Editing an antibody Fv against a RelE/ParE family toxin

The target is a RelE/ParE family toxin from a type II toxin-antitoxin system of Parabacteroides, possibly a single domain of the protein. Its site combines a helical face, neighboring strands and a charged stretch near the C-terminus.

Target sequence: MAYQVKWMPNAQSQRKEILYYGLQAFGLNAARKMRESIIHMADLLERNPYMGMQEPLLSHYTYTYRSFVFHANYKLVYRVDEATYTIIVVAIWDTRREPKSLANDIDL

Starting Fv: VH: QVQLQESGPGLVKPSETLSLTCSISGVSIDIFRWSWIRQSPGKGLEWIGYIYYSGNANYNPSLKSRLTISVDTSKNQFSLKITSVTAADTAVYYCASRYNFRFKALAYWGQGTPVTVSS VL: EIVLTQSPATLSVSPGGRASLSCRASQSISNFLSWYQQKPGQAPRLVIYGASNRITDISPRFSGSRSGTDFNLTISRMQSGDFAVYFCQQDYSLPLTFGQGTKLEIK

Backbone model:
Amino acid sequence: MAYQVKWMPNAQSQRKEILYYGLQAFGLNAARKMRESIIHMADLLERNPYMGMQEPLLSHYTYTYRSFVFHANYKLVYRVDEATYTIIVVAIWDTRREPKSLANDIDL
Amino acid sequence: QVQLQESGPGLVKPSETLSLTCSISGVSIDIFRWSWIRQSPGKGLEWIGYIYYSGNANYNPSLKSRLTISVDTSKNQFSLKITSVTAADTAVYYCASRYNFRFKALAYWGQGTPVTVSS
Amino acid sequence: EIVLTQSPATLSVSPGGRASLSCRASQSISNFLSWYQQKPGQAPRLVIYGASNRITDISPRFSGSRSGTDFNLTISRMQSGDFAVYFCQQDYSLPLTFGQGTKLEIK
């Protein structure tokens, strides 16, 4: 079975914001490389849906959320929908921010 | 480039609802987290809340019971409502957005709109 | 809630002089601190983000630094346009909070 990655609205905004900052601060080549890194990460998830560790900061919710760190201090937060073979990305998170704040900026 | 402009009534009667709109140009509303900030002589700069274009909002706990922030994506606008206003809600109201996802600094500000709560 | 305490409340500096403004956080906020300049009748203007990064078009005369929970804004060779109120702001945790401001005035 082939899994597909889908991005929830808040995660889409966070991805766009990271790319917008990269373009404005470091130019087109840097933004392009960041975009390629995000695509590569999504491809890895499609082949390894459970590669992320369970996310303890979201353990109180109905779905099981997982995360893994990529690109310096960012982590990707997601869940797996086995009924639809879909990996649902809910956030890109800076791991240096207050851990309790994670739920504030995601679509649960 | 990115430009924000507040609009709404400058005078509101006590116990009524304060209602403001921020118009966004230069970027789509789906790119940033959008904030309301107010400033008064008594409390200085105070964060009111922010919203994503999805409708996901976070409010200052001191105001949360009286606040609604909402989005109109078709108009590229977001809005603020504060119910049951008192003289303590008299302030200059700003809309603002962050510069950088990581550091969340507010780089884009409206010019501000003064709101007075008075009989 | 994270309290940001700015000092001094008012700082008098001669034109061409150097100003040093302090902001102390009540707990660790990493480098999630920004500095804003505000002139009378205007919105705040971002000058420093991430404790030490100047926003585009801000003179290198402005410099931000961090030591633990103590943050400083230094302005060298003060010009007439630098005399304003300066605020620090944290975005480490909700609620987002601002310092009370430091008024930088002509000596």

Every structure and binding effect described here is computed, and none is measured. Numbering is sequential along each chain. Antibody residues are marked VH or VL, and unmarked residues belong to the target. Each round edits the best design so far, called the reference.

Round 1 tries VH Phe32Tyr/Asn58Tyr with VL Leu94Arg. VH Phe32 rests against Glu17 and Tyr20, while VH Asn58 and VL Leu94 meet Asn104, the former through a hydrogen bond to its backbone. Predicted binding is much weaker, and no reliable pose emerges. Two larger side chains may crowd Asn104, but the effects cannot be separated.

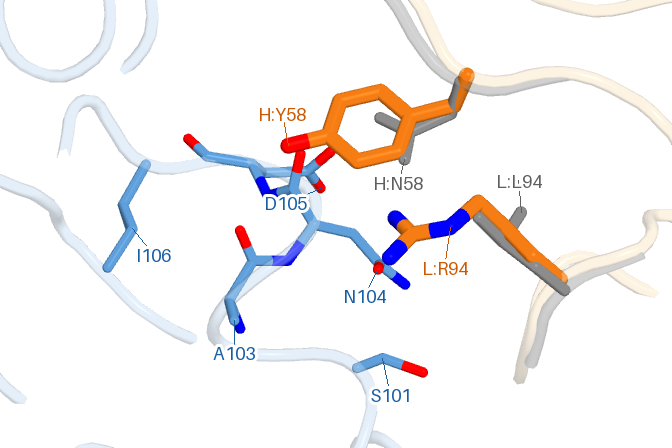
VH Asn58Tyr and VL Leu94Arg laid onto the reference pose near Asn104 and Asp105, with old side chains gray, new ones orange and target residues blue. Dashes in these pictures mark polar contacts in a single prediction; some don't hold up in repeat predictions, and the text doesn't count them.

Round 2 makes VH Asp30Thr/Phe101Pro and VL Phe32Gly. VH Asp30 forms a salt bridge with Lys16, VH Phe101 sits among Gln14, Glu17, Ile18, Tyr74 and Ile92, and VL Phe32 lies against Arg96 and Arg97. Predicted affinity is about the same. The threonine hydrogen-bonds to Lys16, the proline touches Glu17, Ile18 and Tyr21, and the glycine loses contact. New contacts elsewhere, including VH Arg102 against Asp94, may offset the missing rings.

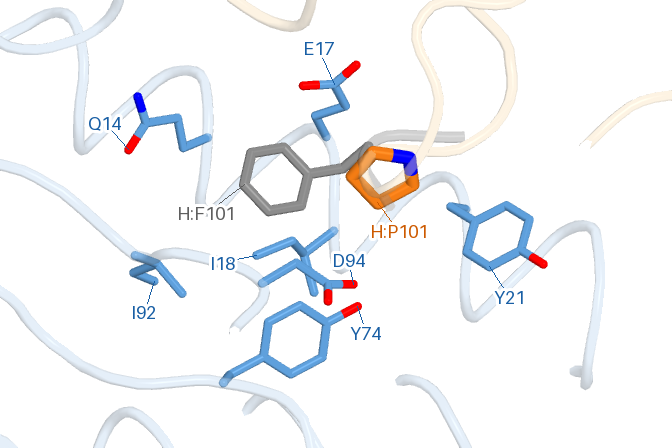
VH Phe101Pro with Glu17, Ile18, Tyr21 and Tyr74.

Round 3 combines VH Tyr53Arg/Arg102Met with VL Ser93Arg. These positions originally cover Pro9, face the like-charged Arg96 and touch Glu98, respectively. The variant comes out far behind in the prediction, with no dependable placement. Any relief of repulsion at Arg96 may be outweighed by the two arginines added elsewhere.

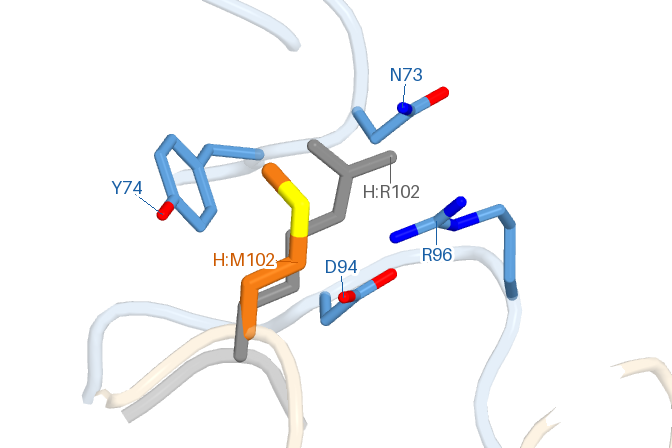
VH Arg102Met near Asp94 and Arg96.

Round 4 brings VH Tyr52Asn/Tyr53Arg/Arg102Ala and VL Leu94Phe. The two tyrosines together cover Pro9, Asn10, Ser13 and Asp105, VH Arg102 is near Arg96, and VL Leu94 touches Asn104. Predicted affinity is much lower and the pose uncertain. Losing adjacent aromatic rings plausibly costs packing, though no single edit can be blamed.

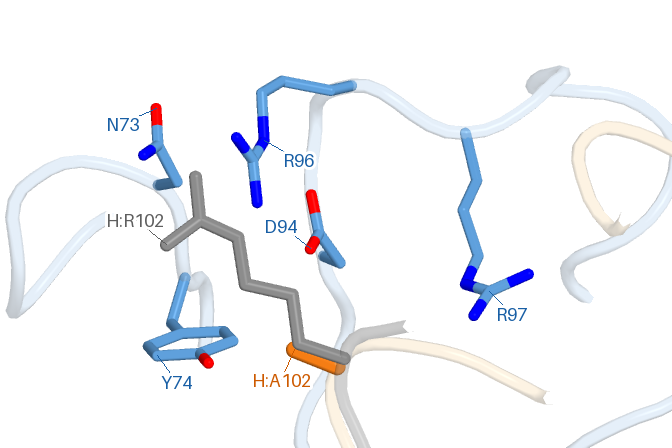
VH Arg102Ala beside Asp94, Arg96 and Arg97.

Round 5 tests VL Asp91Ser alone, at a residue that only grazes Arg97. Predicted binding is weaker, and the complex is no longer modelled with confidence. Charges attract over a distance, so the aspartate may help near this arginine despite its slight contact.

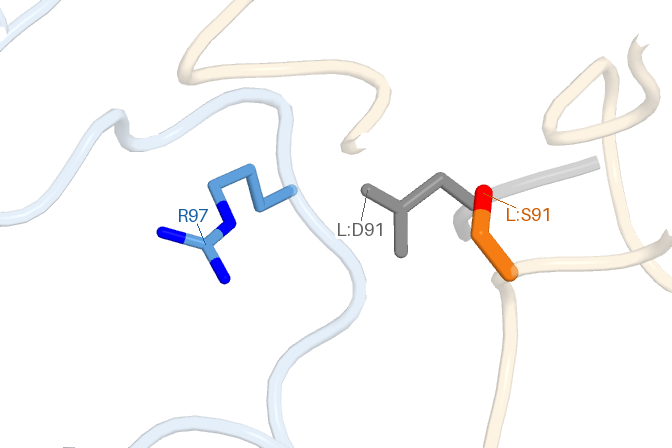
VL Asp91Ser and Arg97.

Round 6 applies VH Tyr52Gly/Arg102Lys and VL Tyr92Phe. VH Tyr52 contacts Asn10, Ser13 and Asp105, VH Arg102 neighbors Arg96, and VL Tyr92 leans on Arg97 and Glu98. The design falls far behind in the prediction and has no trustworthy pose. Glycine removes a whole side chain while lysine keeps the positive charge near Arg96, so the cost may come without any relief.

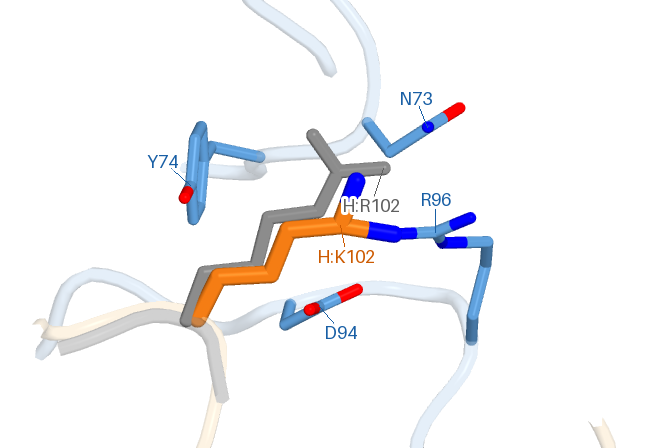
VH Arg102Lys near Asp94 and Arg96.

Round 7 changes the same tyrosine over Asn10, Ser13 and Asp105 with the single edit VH Tyr52His. Predicted binding is essentially unchanged. Histidine packs against Pro9 and Ser13 and hydrogen-bonds to Ser13. VH Arg33 gains hydrogen bonds as VH Ser54 and VH Asn56 lose theirs. A smaller polar ring apparently serves equally well, but the reference keeps its tyrosine.

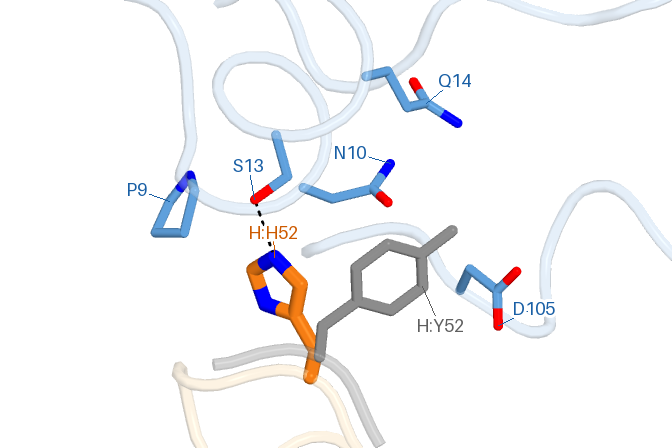
VH Tyr52His among Pro9, Asn10, Ser13 and Asp105.

Round 8 joins VH Asn58Ser/Phe101Tyr to VL Phe32Tyr. VH Asn58 bonds to the Asn104 backbone, VH Phe101 occupies the patch around Ile18 and Ile92, and VL Phe32 meets Arg96 and Arg97. Predicted affinity is lower, without a convincing pose. Serine may be too short for the bond, or an added hydroxyl may fit poorly.

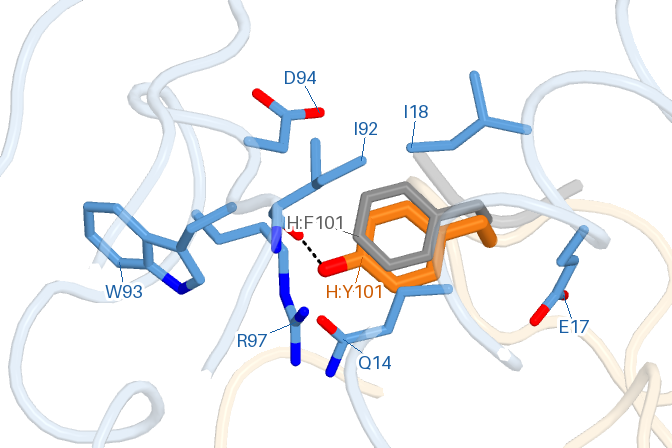
VH Phe101Tyr with Gln14, Glu17, Ile18 and Ile92.

Round 9 makes only VH Asp30His, at the residue that pairs with Lys16 and hydrogen-bonds to Ser13 through its backbone. Predicted binding is much weaker, and the placement is unreliable. Since threonine is tolerated in round 2, lost charge is probably not the whole explanation. The ring may be too bulky here.

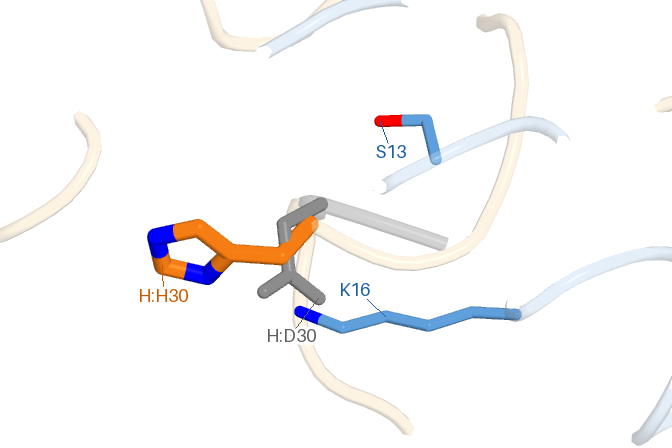
VH Asp30His beside Ser13 and Lys16.

Round 10 introduces VH Asn100Phe/Arg102Pro and VL Ser30Asn/Asp91Ser. VH Asn100 hydrogen-bonds to Tyr21 and VH Arg102 lies near Arg96, while VL Ser30 and VL Asp91 just brush Arg96 and Arg97, respectively. The variant comes out ahead in the prediction and becomes the reference, with all four edits kept.

VH Phe100 now packs against Gln14, Glu17 and Asp105, VH Pro102 meets Tyr21, and VL Asn30 bonds to the Arg96 backbone. VH Phe103 reaches Arg96, while VH Arg98 gives up its salt bridge to Glu17. The likely gain is a reseated CDR-H3 loop with more nonpolar contact and less repulsion. VL Ser91 still hardly touches Arg97 and is unfavorable alone, so it may simply be carried along.

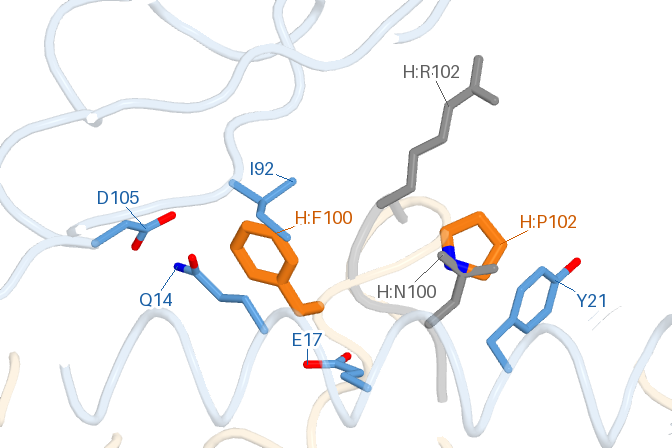
VH Asn100Phe/Arg102Pro near Gln14, Glu17 and Tyr21, with the two designs superimposed.

Round 11 tries VH Asp30Asn/Tyr99Gln and VL Phe32Lys. VH Asp30 pairs with Lys16, VH Tyr99 now touches Tyr20, and VL Phe32 lies against Arg96 and Arg97. Predicted affinity drops sharply, leaving no credible pose. A lysine beside two arginines is a plausible cause, perhaps compounded by the lost salt bridge.

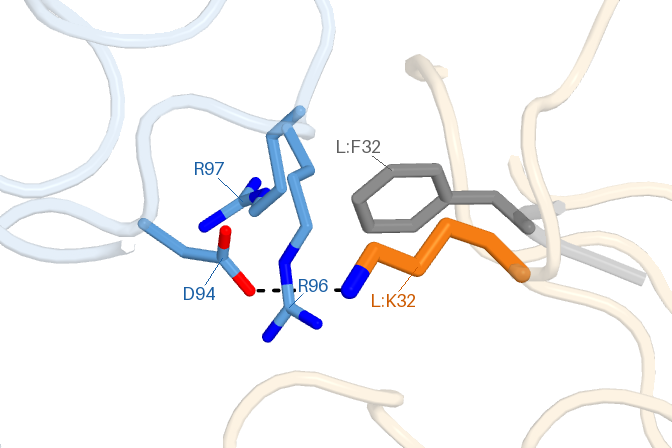
VL Phe32Lys with Asp94, Arg96 and Arg97.

Round 12 makes VH Tyr99His/Ala105Lys/Leu106Phe. VH Tyr99 rests on Tyr20, and the other two have no lasting target contact. Predicted binding is stronger, and all three edits pass into the reference. The histidine only grazes Glu17, and the lysine and phenylalanine stay off the target. VH Phe100 gains Ile18, while VH Phe101 gains Glu17 and leaves Gln14 and Ile92. Direct contacts explain little, and the edits may act through loop shape.

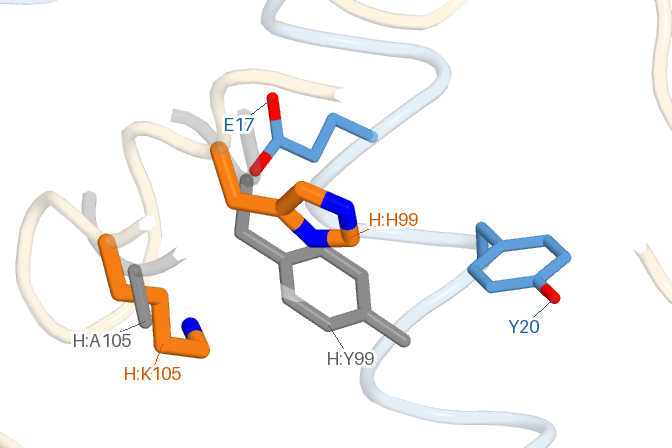
VH Tyr99His/Ala105Lys with Glu17 and Tyr20.

Round 13 pairs VH Tyr53Ser/Asn56Ser with VL Asn53Ile. VH Tyr53 covers Pro9 and Ser13, VH Asn56 hydrogen-bonds to Asp107, and VL Asn53 is off the interface. Predicted affinity holds roughly level, so the reference stands. VH Ser53 and VL Ile53 make no stable contact, but VH Ser56 bonds to Asn10 and VH Tyr52 picks up Ser13. Neighbors seem able to compensate for the lost ring.

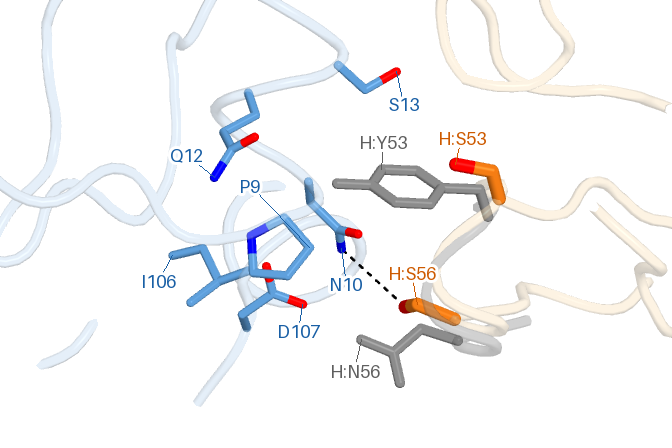
VH Tyr53Ser/Asn56Ser near Pro9, Asn10, Ser13 and Asp107.

Round 14 tests VH Arg33Val/Phe101Ile and VL Tyr92Leu. VH Arg33 forms a salt bridge with Asp105, VH Phe101 contacts Glu17, Ile18, Tyr21 and Tyr74, and VL Tyr92 spans Arg97 and Glu98. The variant comes out behind in the prediction. Valine loses the target, isoleucine misses Tyr74, and leucine keeps only its packing against Glu98. VH Phe100 also slips off Glu17 and Ile18. The smaller side chains probably reach too little of the surface.

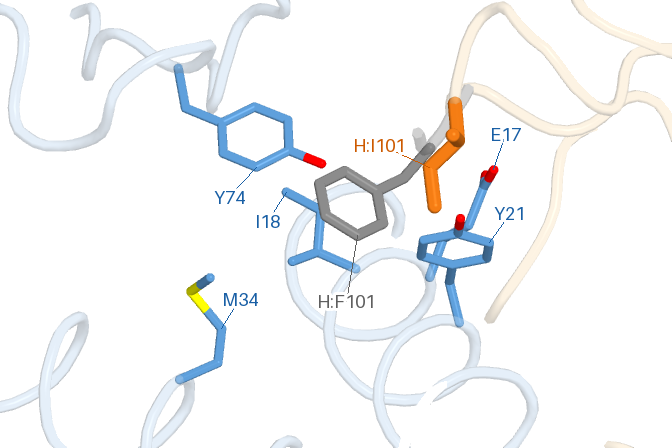
VH Phe101Ile among Glu17, Ile18, Tyr21 and Tyr74.

Round 15 applies VH Tyr52Lys and VL Phe32Ile/Ser93Asn. VH Tyr52 touches Asn10, VL Phe32 covers Asp94, Arg96 and Arg97, and VL Ser93 meets Glu98. Predicted binding is weaker. The pose shifts, and the lysine keeps Asn10 and pairs with Asp107, but VH Arg33 loses its bridge to Asp105. The isoleucine is out of contact and the asparagine merely skims Asn104. The new salt bridge apparently does not repay these losses.

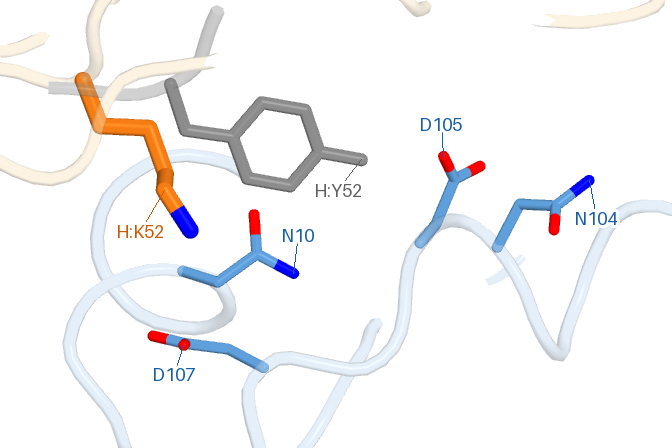
VH Tyr52Lys with Asn10, Asp105 and Asp107.

Round 16 rewrites CDR-H3 with VH His99Arg/Phe100Asn/Phe101Pro/Pro102Arg. VH His99 grazes Glu17, and the two phenylalanines together cover Gln14, Glu17, Ile18, Tyr21, Tyr74 and Ile92. VH Pro102 touches Tyr21 and makes backbone hydrogen bonds with Tyr74 and Arg96. Predicted affinity is far lower, and no pose is well supported. Removing both rings while returning an arginine near Arg96 probably undoes the loop's fit.

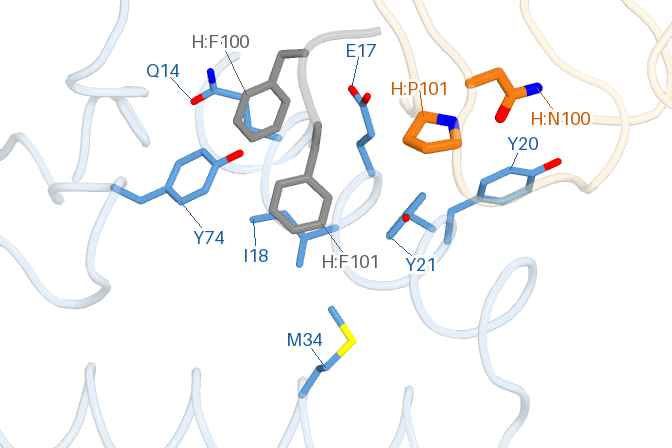
VH Phe100Asn/Phe101Pro laid onto the reference pose near Glu17, Ile18, Tyr21 and Tyr74.

Round 17 makes the single edit VH Lys104Glu. The lysine forms a salt bridge with Asp105 but also presses against the like-charged Arg97. Predicted binding is much stronger, and the variant becomes the reference. Glutamate keeps the packing against Arg97 and adds a salt bridge to it, while VH Arg33 still pairs with Asp105. Turning repulsion into attraction is the likely reason for the gain.

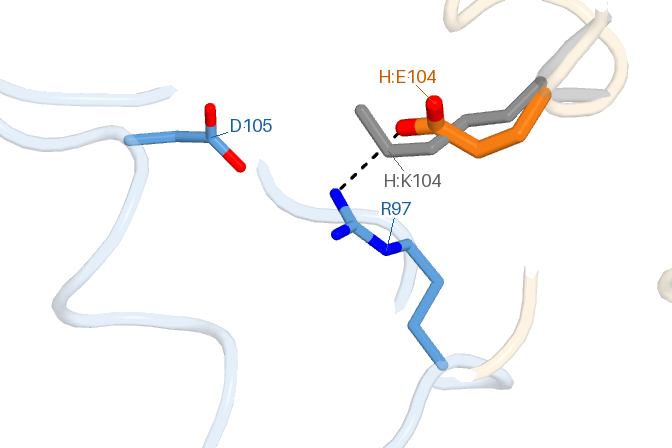
VH Lys104Glu with Arg97 and Asp105.

This design is the best overall, with a confidently modelled interface and predicted binding far stronger than at the start. It carries VH Tyr99His/Asn100Phe/Arg102Pro/Lys104Glu/Ala105Lys/Leu106Phe and VL Ser30Asn/Asp91Ser.

Final Fv: VH: QVQLQESGPGLVKPSETLSLTCSISGVSIDIFRWSWIRQSPGKGLEWIGYIYYSGNANYNPSLKSRLTISVDTSKNQFSLKITSVTAADTAVYYCASRHFFPFEKFAYWGQGTPVTVSS VL: EIVLTQSPATLSVSPGGRASLSCRASQSINNFLSWYQQKPGQAPRLVIYGASNRITDISPRFSGSRSGTDFNLTISRMQSGDFAVYFCQQSYSLPLTFGQGTKLEIK

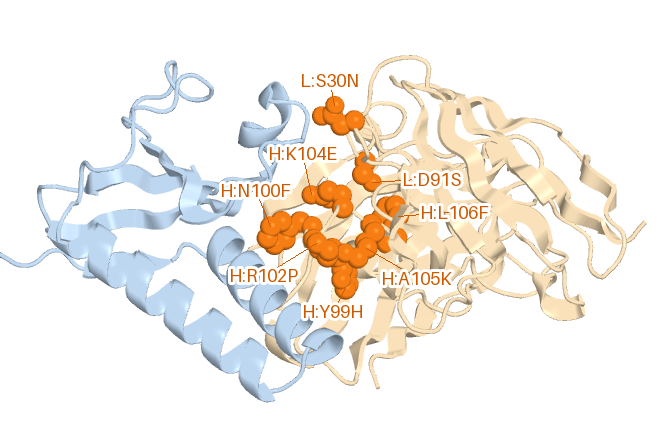
The whole final complex, with the target pale blue, the binder pale orange and side chains that differ from the start as orange spheres.

For this target, the predictions most clearly favor an acidic side chain at VH 104, facing Arg97. They also favor phenylalanines at VH 100 and VH 101 over the patch around Ile18, Tyr74 and Ile92, followed by proline at VH 102, although these are tested only in combinations. Around that center, the best design keeps VH Asp30 at Lys16, VH Arg33 at Asp105, VH Asn58 at Asn104, and the rings of VL Phe32 and VL Tyr92 along Asp94 to Glu98. VH 52 accepts tyrosine or histidine, and VH 53 can be small when its neighbors compensate.

The predictions disfavor histidine at VH 30, removing the VL 91 aspartate on its own and, less certainly, stripping both aromatic rings from CDR-H3. Above all, they argue against extra positive charge pointing at Arg96 and Arg97.